# A Nanobody Against Bacterial XisI

The binder covered a patch of the bacterial protein XisI built from loops, strands and short helical stretches, with acidic side chains lying near aromatic ones.

Target sequence: MDKLLKYKTLVKEVLASYARQGAVEPDSKEHLETQLLFDDTNLHYQVLRIGWQGIQNTFSVIFHIDIKDGKIWVQRNISDYDIIGDLEAKGIPKEDIVLAFYSPKMRPYTGYAEA

Starting nanobody: QVQLQESGGGLVMTGGSLRLSCAVSGRISSILVVAWFRQAPGKEREFVSGMYVARDTTYSADSVKDRFTISRDKTKNTVYLQMNSLKPEDTAVYYCAALPVHRYSLSDNPESYIYWGQGTQVTVSS

Backbone model:
Amino acid sequence: MDKLLKYKTLVKEVLASYARQGAVEPDSKEHLETQLLFDDTNLHYQVLRIGWQGIQNTFSVIFHIDIKDGKIWVQRNISDYDIIGDLEAKGIPKEDIVLAFYSPKMRPYTGYAEA
Amino acid sequence: QVQLQESGGGLVMTGGSLRLSCAVSGRISSILVVAWFRQAPGKEREFVSGMYVARDTTYSADSVKDRFTISRDKTKNTVYLQMNSLKPEDTAVYYCAALPVHRYSLSDNPESYIYWGQGTQVTVSS
């Protein structure tokens, strides 16, 4: 299996697994849904939370991951969920993961790839 | 899934030294920073010293940077705070805390830390 096909598959599995677990959240009066937006052509992968929490409208990108230059670029995680740990558990090495929500100056301190 | 346990607190005279330990267990690979905070009675928690664990890069609050040193023993998964030239103003409960890698966070803001130990008392008498 080539590396790109492997990483596309693993990223989608990790994000889909998160979305399924979110569907069984503890009892809530929220009217929220979790959506997966997977663009296998341009290699952009998102999880969104959309709907209403009481009177407040929600439209939020929870995770955004890109695949570029043979690496997984985690652009956004606004949750407390360790999506990075799930990627590593699938066998993706730290040198192939970029914590892109940190600036290039800060990335050397993370222990993950800089670019 | 990270657990932190502080030890090494106690009573010490002004000018003395103490070394605090923070044993880290669980999913250690998910940690960006291990830091020490302290809280005196009636005060808010304040940052003391922290370490970016990937390369052992350290930083400390200005009030303690010439007296306190943070270090780590990777083989024991333990982070240390060496406190020298202690003053009565250093009296507080000292907390070890961990900042995860999986989302952007400010490393000197206690609200960014989601893993906390139970604290160890340091009392500096005159």
């Amino acid at each position: 299996m080539d590396k790109l096909l492997k990483y596309k598959t693993l990223v989608k599995e990790v994000l889909a697994s998160y979305a399924r677990q979110g569907a069984v959240e503890p009892d809530s009066k929220e009217h929220l849904e979790t959506q997966l937006l997977f663009d296998d052509t341009n290699l952009h992968y998102q999880v969104l939370r959309i709907g209403w929490q009481g009177i407040q409208n929600t439209f939020s990108v929870i995770f955004h991951i890109d695949i570029k230059d043979g690496k997984i670029w985690v652009q956004r995680n606004i949750s407390d969920y360790d999506i990075i740990g799930d990627l590593e558990a699938k066998g993706i090495p730290k040198e192939d993961i970029v914590l892109a929500f940190y600036s290039p100056k800060m990335r050397p301190y993370t222990g993950y790839a800089e670019a | 899934q990270v657990q932190l346990q502080e030890s090494g607190g106690g009573l010490v005279m002004t000018g003395g030294s103490l070394r605090l330990s923070c044993a880290v267990s669980g999913r250690i690979s998910s940690i960006l920073v291990v830091a020490w905070f302290r809280q005196a009675p009636g005060k808010e928690r304040e940052f003391v010293s922290g370490m970016y664990v990937a390369r052992d890069t350290t930083y400390s609050a200005d009030s303690v940077k010439d007296r306190f040193t943070i270090s780590r023993d990777k083989t024991k998964n333990t982070v240390y705070l060496q406190m020298n030239s202690l003053k009565p103003e250093d009296t507080a409960v000292y907390y070890c805390a961990a900042l995860p890698v999986h989302r952007y966070s400010l490393s000197d803001n206690p609200e960014s830390y989601i893993y906390w130990g139970q604290g160890t008392q340091v009392t500096v008498s005159s």

All structures and binding verdicts here came from computation, not measurement. Residues are numbered sequentially along each chain, without an antibody scheme. Every swap was made in the nanobody, starting from the best design so far, called the parent.

## 1. Val101Ile/Tyr104Gly

In CDR3, Val101 rested on target Tyr112, and Tyr104 on target Phe101 and Tyr102. The variant was predicted to bind more weakly and was dropped. It could not be placed reliably on the target. Glycine may have removed useful packing and loosened the loop, though isoleucine could also have contributed.

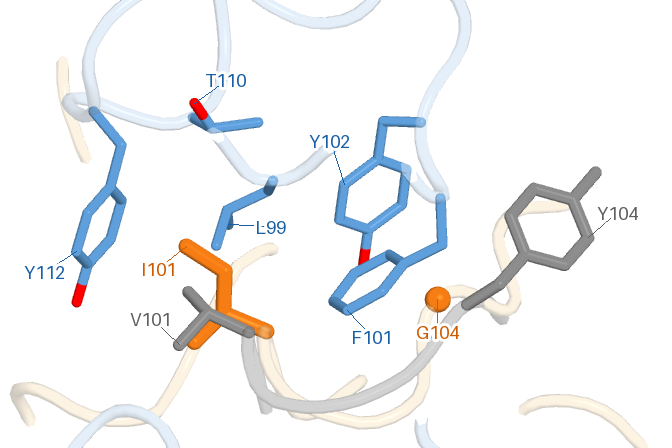
Val101Ile/Tyr104Gly near target Phe101, Tyr102 and Tyr112, with old side chains gray, new ones orange and target residues blue. Only one of the repeated predictions is pictured each time, with dashes for its possible hydrogen bonds; some don't hold up in repeat predictions, and the text doesn't count them.

## 2. His102Tyr/Tyr104Pro

Binder His102 lay against target Asp80, Tyr81 and Asp82, hydrogen-bonding to Asn77 and Asp80, while Tyr104 covered the target's Phe101 and Tyr102. Predicted to bind more tightly, this variant became the parent. The new tyrosine kept histidine's contacts and reached target Ile84, while proline retained only target Phe101. A longer ring and a stiffer loop may have helped.

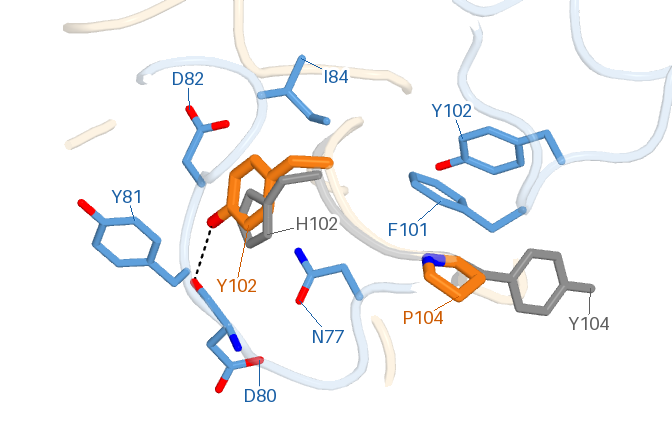
His102Tyr/Tyr104Pro beside target Asn77, Asp80, Tyr81, Asp82, Ile84 and Phe101.

## 3. Tyr52Phe/Ser105Gly

Tyr52 in CDR2 sat on target Met106 and Tyr109, whereas Ser105 no longer had a steady partner. The pair was superior by the score and was kept. Phenylalanine preserved the packing, glycine grazed target Tyr102 and Met106, and binder Val101 gained target Ile84. Other contacts were lost, leaving no clear explanation.

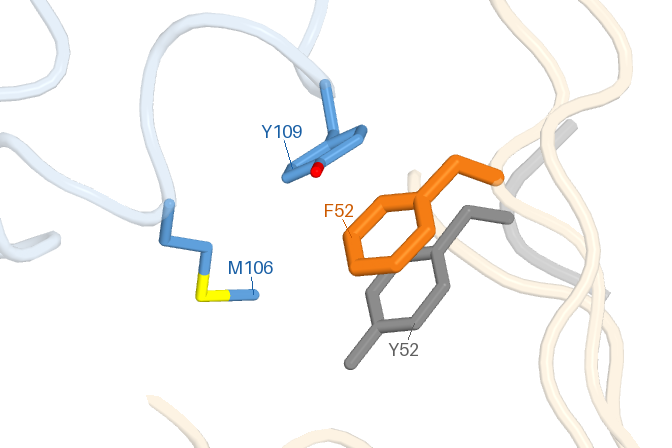
Tyr52Phe against target Met106 and Tyr109.

## 4. Arg55Val/Asp56Gly/Ile114Leu

In CDR2, Arg55 hydrogen-bonded to the backbone of target Pro108 and Asp56 made no lasting contact. Ile114 in CDR3 only brushed target Asp80. The variant was expected to be a stronger binder, so all three swaps were carried forward. Valine settled on target Tyr109 and leucine on Asp80, while glycine stayed clear. The added packing perhaps outweighed the lost hydrogen bond.

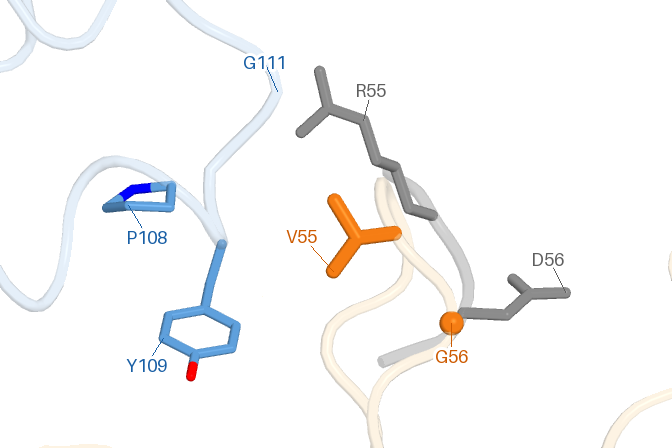
Arg55Val/Asp56Gly near target Pro108, Tyr109 and Gly111.

## 5. Pro104Ser/Gly105Asp

Pro104 leaned on target Phe101, and Gly105 skimmed target Tyr102. This variant was predicted to bind far more weakly. Serine formed hydrogen bonds with target Asn77 and aspartate met Ile78, but binder Arg103 lost its contacts with target Asn77 and Tyr102. The loop had apparently shifted, at a cost the new bonds did not repay.

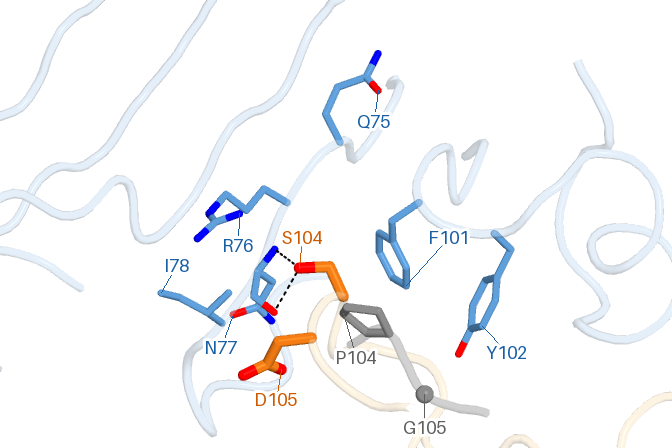
Pro104Ser/Gly105Asp among target Arg76, Asn77, Ile78, Phe101 and Tyr102.

## 6. Tyr102His/Pro104Tyr

Binder Tyr102 spanned target Asp80, Tyr81, Asp82 and Ile84, with Pro104 on target Phe101. Restoring the original residues left predicted binding about unchanged, and the parent stayed. Histidine now reached Ile84 too, and Tyr104 regained target Tyr102. The earlier advantage of tyrosine with proline thus seemed to depend on the surrounding sequence.

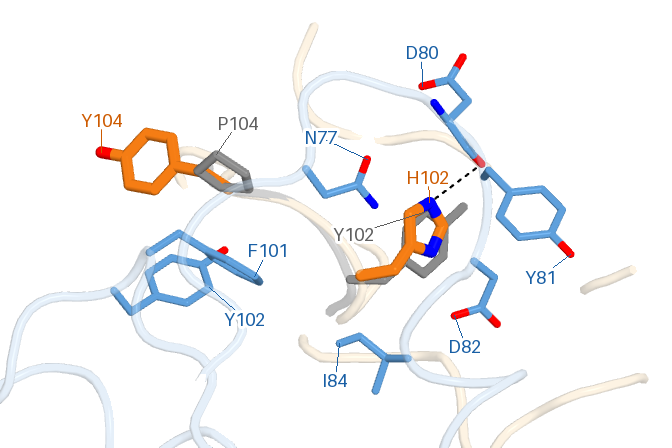
Tyr102His/Pro104Tyr beside target Asp80, Tyr81, Ile84, Phe101 and Tyr102.

## 7. Val101Leu/Tyr102Gln

Val101 touched target Tyr112, and binder Tyr102 covered the stretch from target Asp80 to Ile84. The result was far inferior by the score. Leucine added contacts with target Leu99 and Thr110, but glutamine stopped packing against Asp80 and Ile84. This site probably preferred a flat ring, although the larger leucine may also have strained the loop.

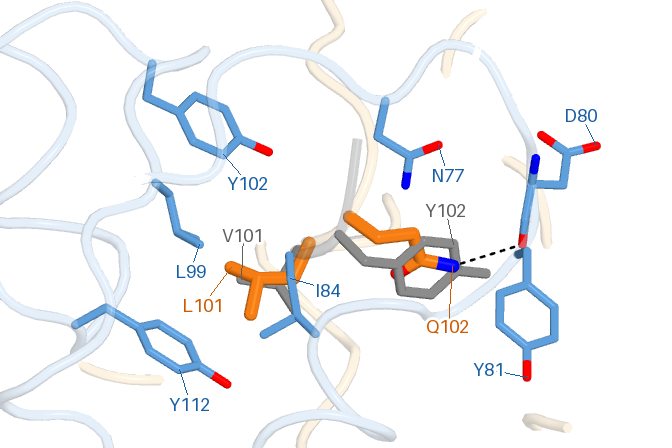
Val101Leu/Tyr102Gln near target Asp80, Tyr81, Ile84, Leu99 and Tyr112.

## 8. Thr57Val/Arg103Phe

Thr57 rested on target Tyr109. Arg103 formed a salt bridge with target Asp80 and also contacted target Asn77 and Tyr102. A much weaker binder was expected from these swaps. Valine kept threonine's contact, whereas phenylalanine merely lay against target Ser79 and Asp80. Losing the charge pair was the likelier cause.

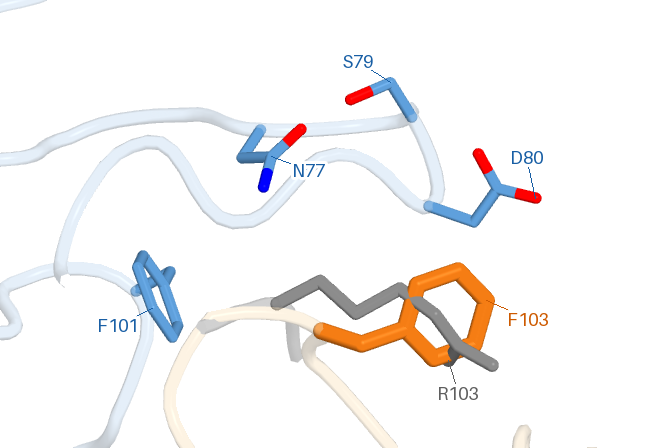
Arg103Phe beside target Asn77, Ser79 and Asp80.

## 9. Thr57Ser/Val101Gly

Thr57 and Val101 lay against target Tyr109 and Tyr112, respectively. The variant was predicted to bind more weakly. Serine still reached Tyr109, but glycine lost Tyr112 and made only glancing contacts nearby. Removing valine presumably left a hydrophobic patch uncovered.

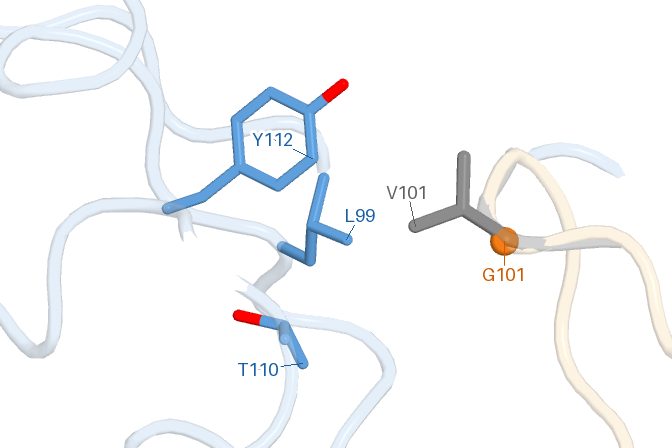
Val101Gly near target Leu99, Thr110 and Tyr112.

## 10. Leu32Phe/Ala54Thr/Arg103Tyr

Leu32 in CDR1 contacted target Tyr102 and Thr110, Ala54 grazed target residues 109 to 111, and Arg103 paired with target Asp80. By the score, the variant was far inferior. Phenylalanine added target Met106 and Tyr109, and threonine hydrogen-bonded to the Tyr109 backbone. Tyrosine could not replace the salt bridge, however, and that loss plausibly outweighed the new contacts.

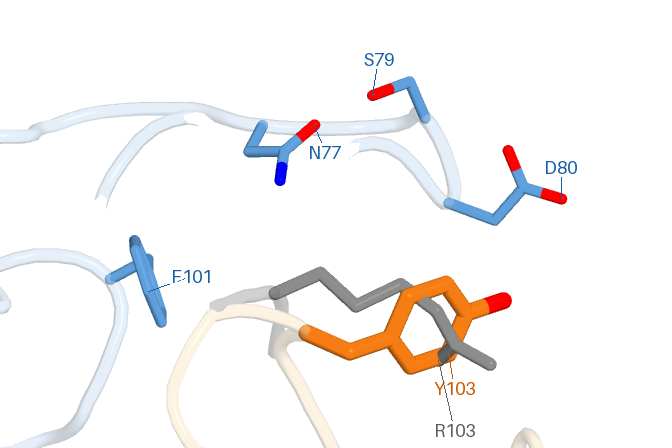
Arg103Tyr beside target Asn77, Ser79 and Asp80.

## 11. Phe52His/Pro100Asn

Phe52 sat on target Met106 and Tyr109, while Pro100 lightly touched target Tyr102. Predicted binding was much weaker, and no dependable arrangement of the complex emerged. Polar histidine may have suited the hydrophobic patch poorly, or CDR3 may have needed proline to hold its shape.

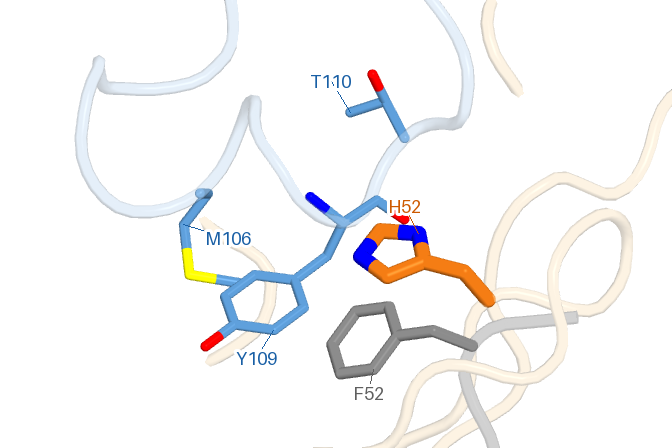
Phe52His against target Met106, Tyr109 and Thr110.

## 12. Ser30Pro/Pro100Leu/Gly105Glu

All three original residues made only faint contact, Ser30 with target Asp82, and Pro100 and Gly105 with target Tyr102. The variant was expected to be a far weaker binder. Its position on the target was uncertain, so contacts offered no explanation. Moving prolines and replacing glycine could have reshaped the loops, and glutamate brought negative charge toward a partly acidic surface.

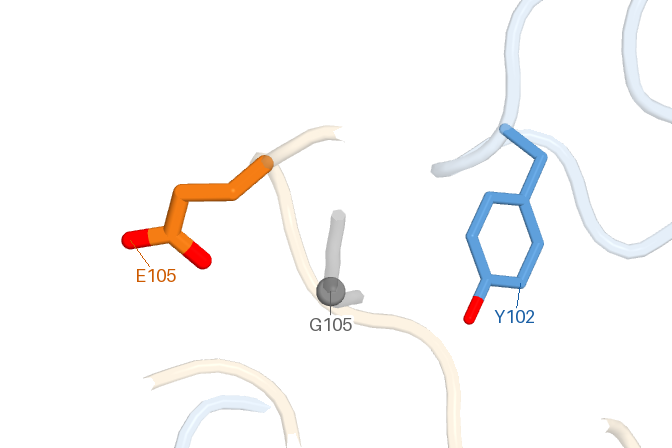
Gly105Glu near target Tyr102, with the variant laid onto the parent's pose.

## 13. Phe52Tyr/Asp108Thr

Phe52 covered target Met106 and Tyr109, and Asp108 in CDR3 had no steady partner. The variant was predicted to bind more tightly and became the parent. Tyrosine packed as phenylalanine had, threonine stayed off the interface, and the backbone of binder Gly105 gained a hydrogen bond to target Tyr102. Removing a negative charge or subtly resettling the loop may have helped.

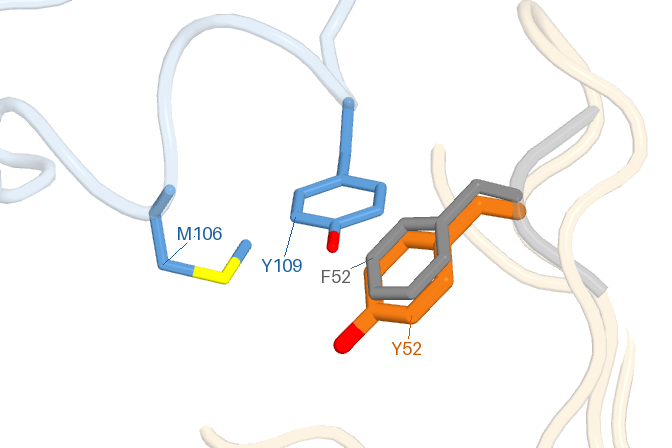
Phe52Tyr against target Met106 and Tyr109.

## 14. Leu32Arg/Arg103Tyr

Leu32 lay on target Tyr102 and Thr110, while Arg103 engaged target Asn77 and Asp80. This pair was far inferior by the score and yielded no trustworthy model of the complex. It put a charge at a hydrophobic contact and removed one from a salt bridge, and either change could have been responsible.

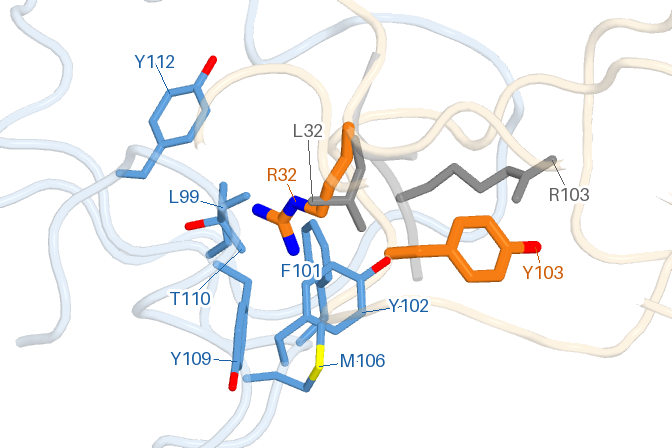
Leu32Arg/Arg103Tyr near target Phe101, Tyr102 and Thr110, with the variant laid onto the parent's pose.

## 15. Tyr102His/Pro104Ser

Binder Tyr102 bonded to target Asn77 and packed on Asp80, Tyr81, Asp82 and Ile84, while Pro104 met target Phe101. The variant was predicted to bind far more weakly. Histidine lost Asn77 and Ile84, serine scarcely reached Phe101, and the hydrogen bond from binder Gly105 disappeared. Because histidine had been tolerated alongside Tyr104, serine was the stronger suspect.

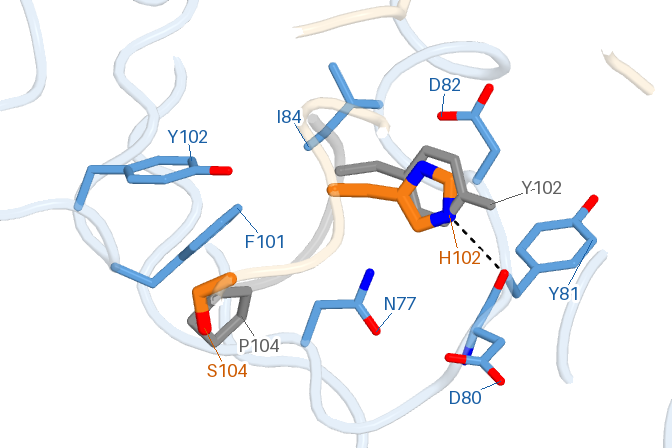
Tyr102His/Pro104Ser beside target Asn77, Asp80, Ile84 and Phe101.

## What the predictions favored

Variant 13 was the best overall, with a confidently modelled interface and far tighter predicted binding than the start. It carried Arg55Val/Asp56Gly/His102Tyr/Tyr104Pro/Ser105Gly/Asp108Thr/Ile114Leu.

Final nanobody: QVQLQESGGGLVMTGGSLRLSCAVSGRISSILVVAWFRQAPGKEREFVSGMYVAVGTTYSADSVKDRFTISRDKTKNTVYLQMNSLKPEDTAVYYCAALPVYRPGLSTNPESYLYWGQGTQVTVSS

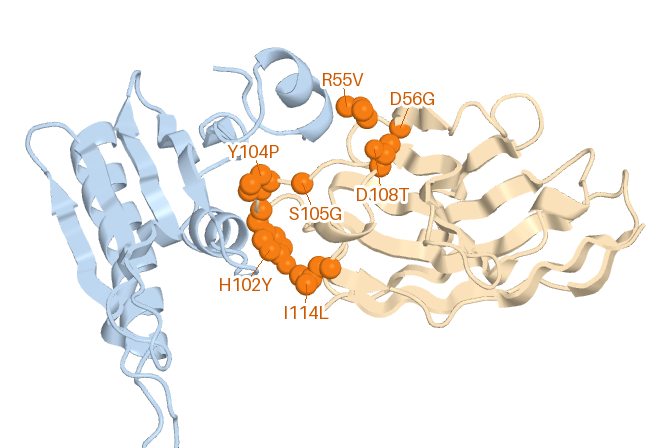
The final complex, with the target pale blue, the binder pale orange and side chains that differ from the start as orange spheres.

Swaps always came in groups, so individual preferences remained inferences. In CDR3, the predictions favored valine at 101 against target Tyr112, an aromatic ring at 102 along target Asp80 to Ile84, and arginine at 103 opposite target Asp80. Proline or tyrosine at 104 covered target Phe101, glycine suited 105, and Leu114 added packing on target Asp80.

Around target Met106, Tyr109 and Thr110, they favored uncharged packing: leucine at binder position 32, tyrosine or phenylalanine at 52, and compact Val55 and Thr57.

They disfavored variants that replaced Arg103 or Pro100, put glycine or serine at 104, placed an acid at 105, or introduced arginine at 32 or histidine at 52. Extra contacts elsewhere did not rescue variants that disturbed the center of CDR3.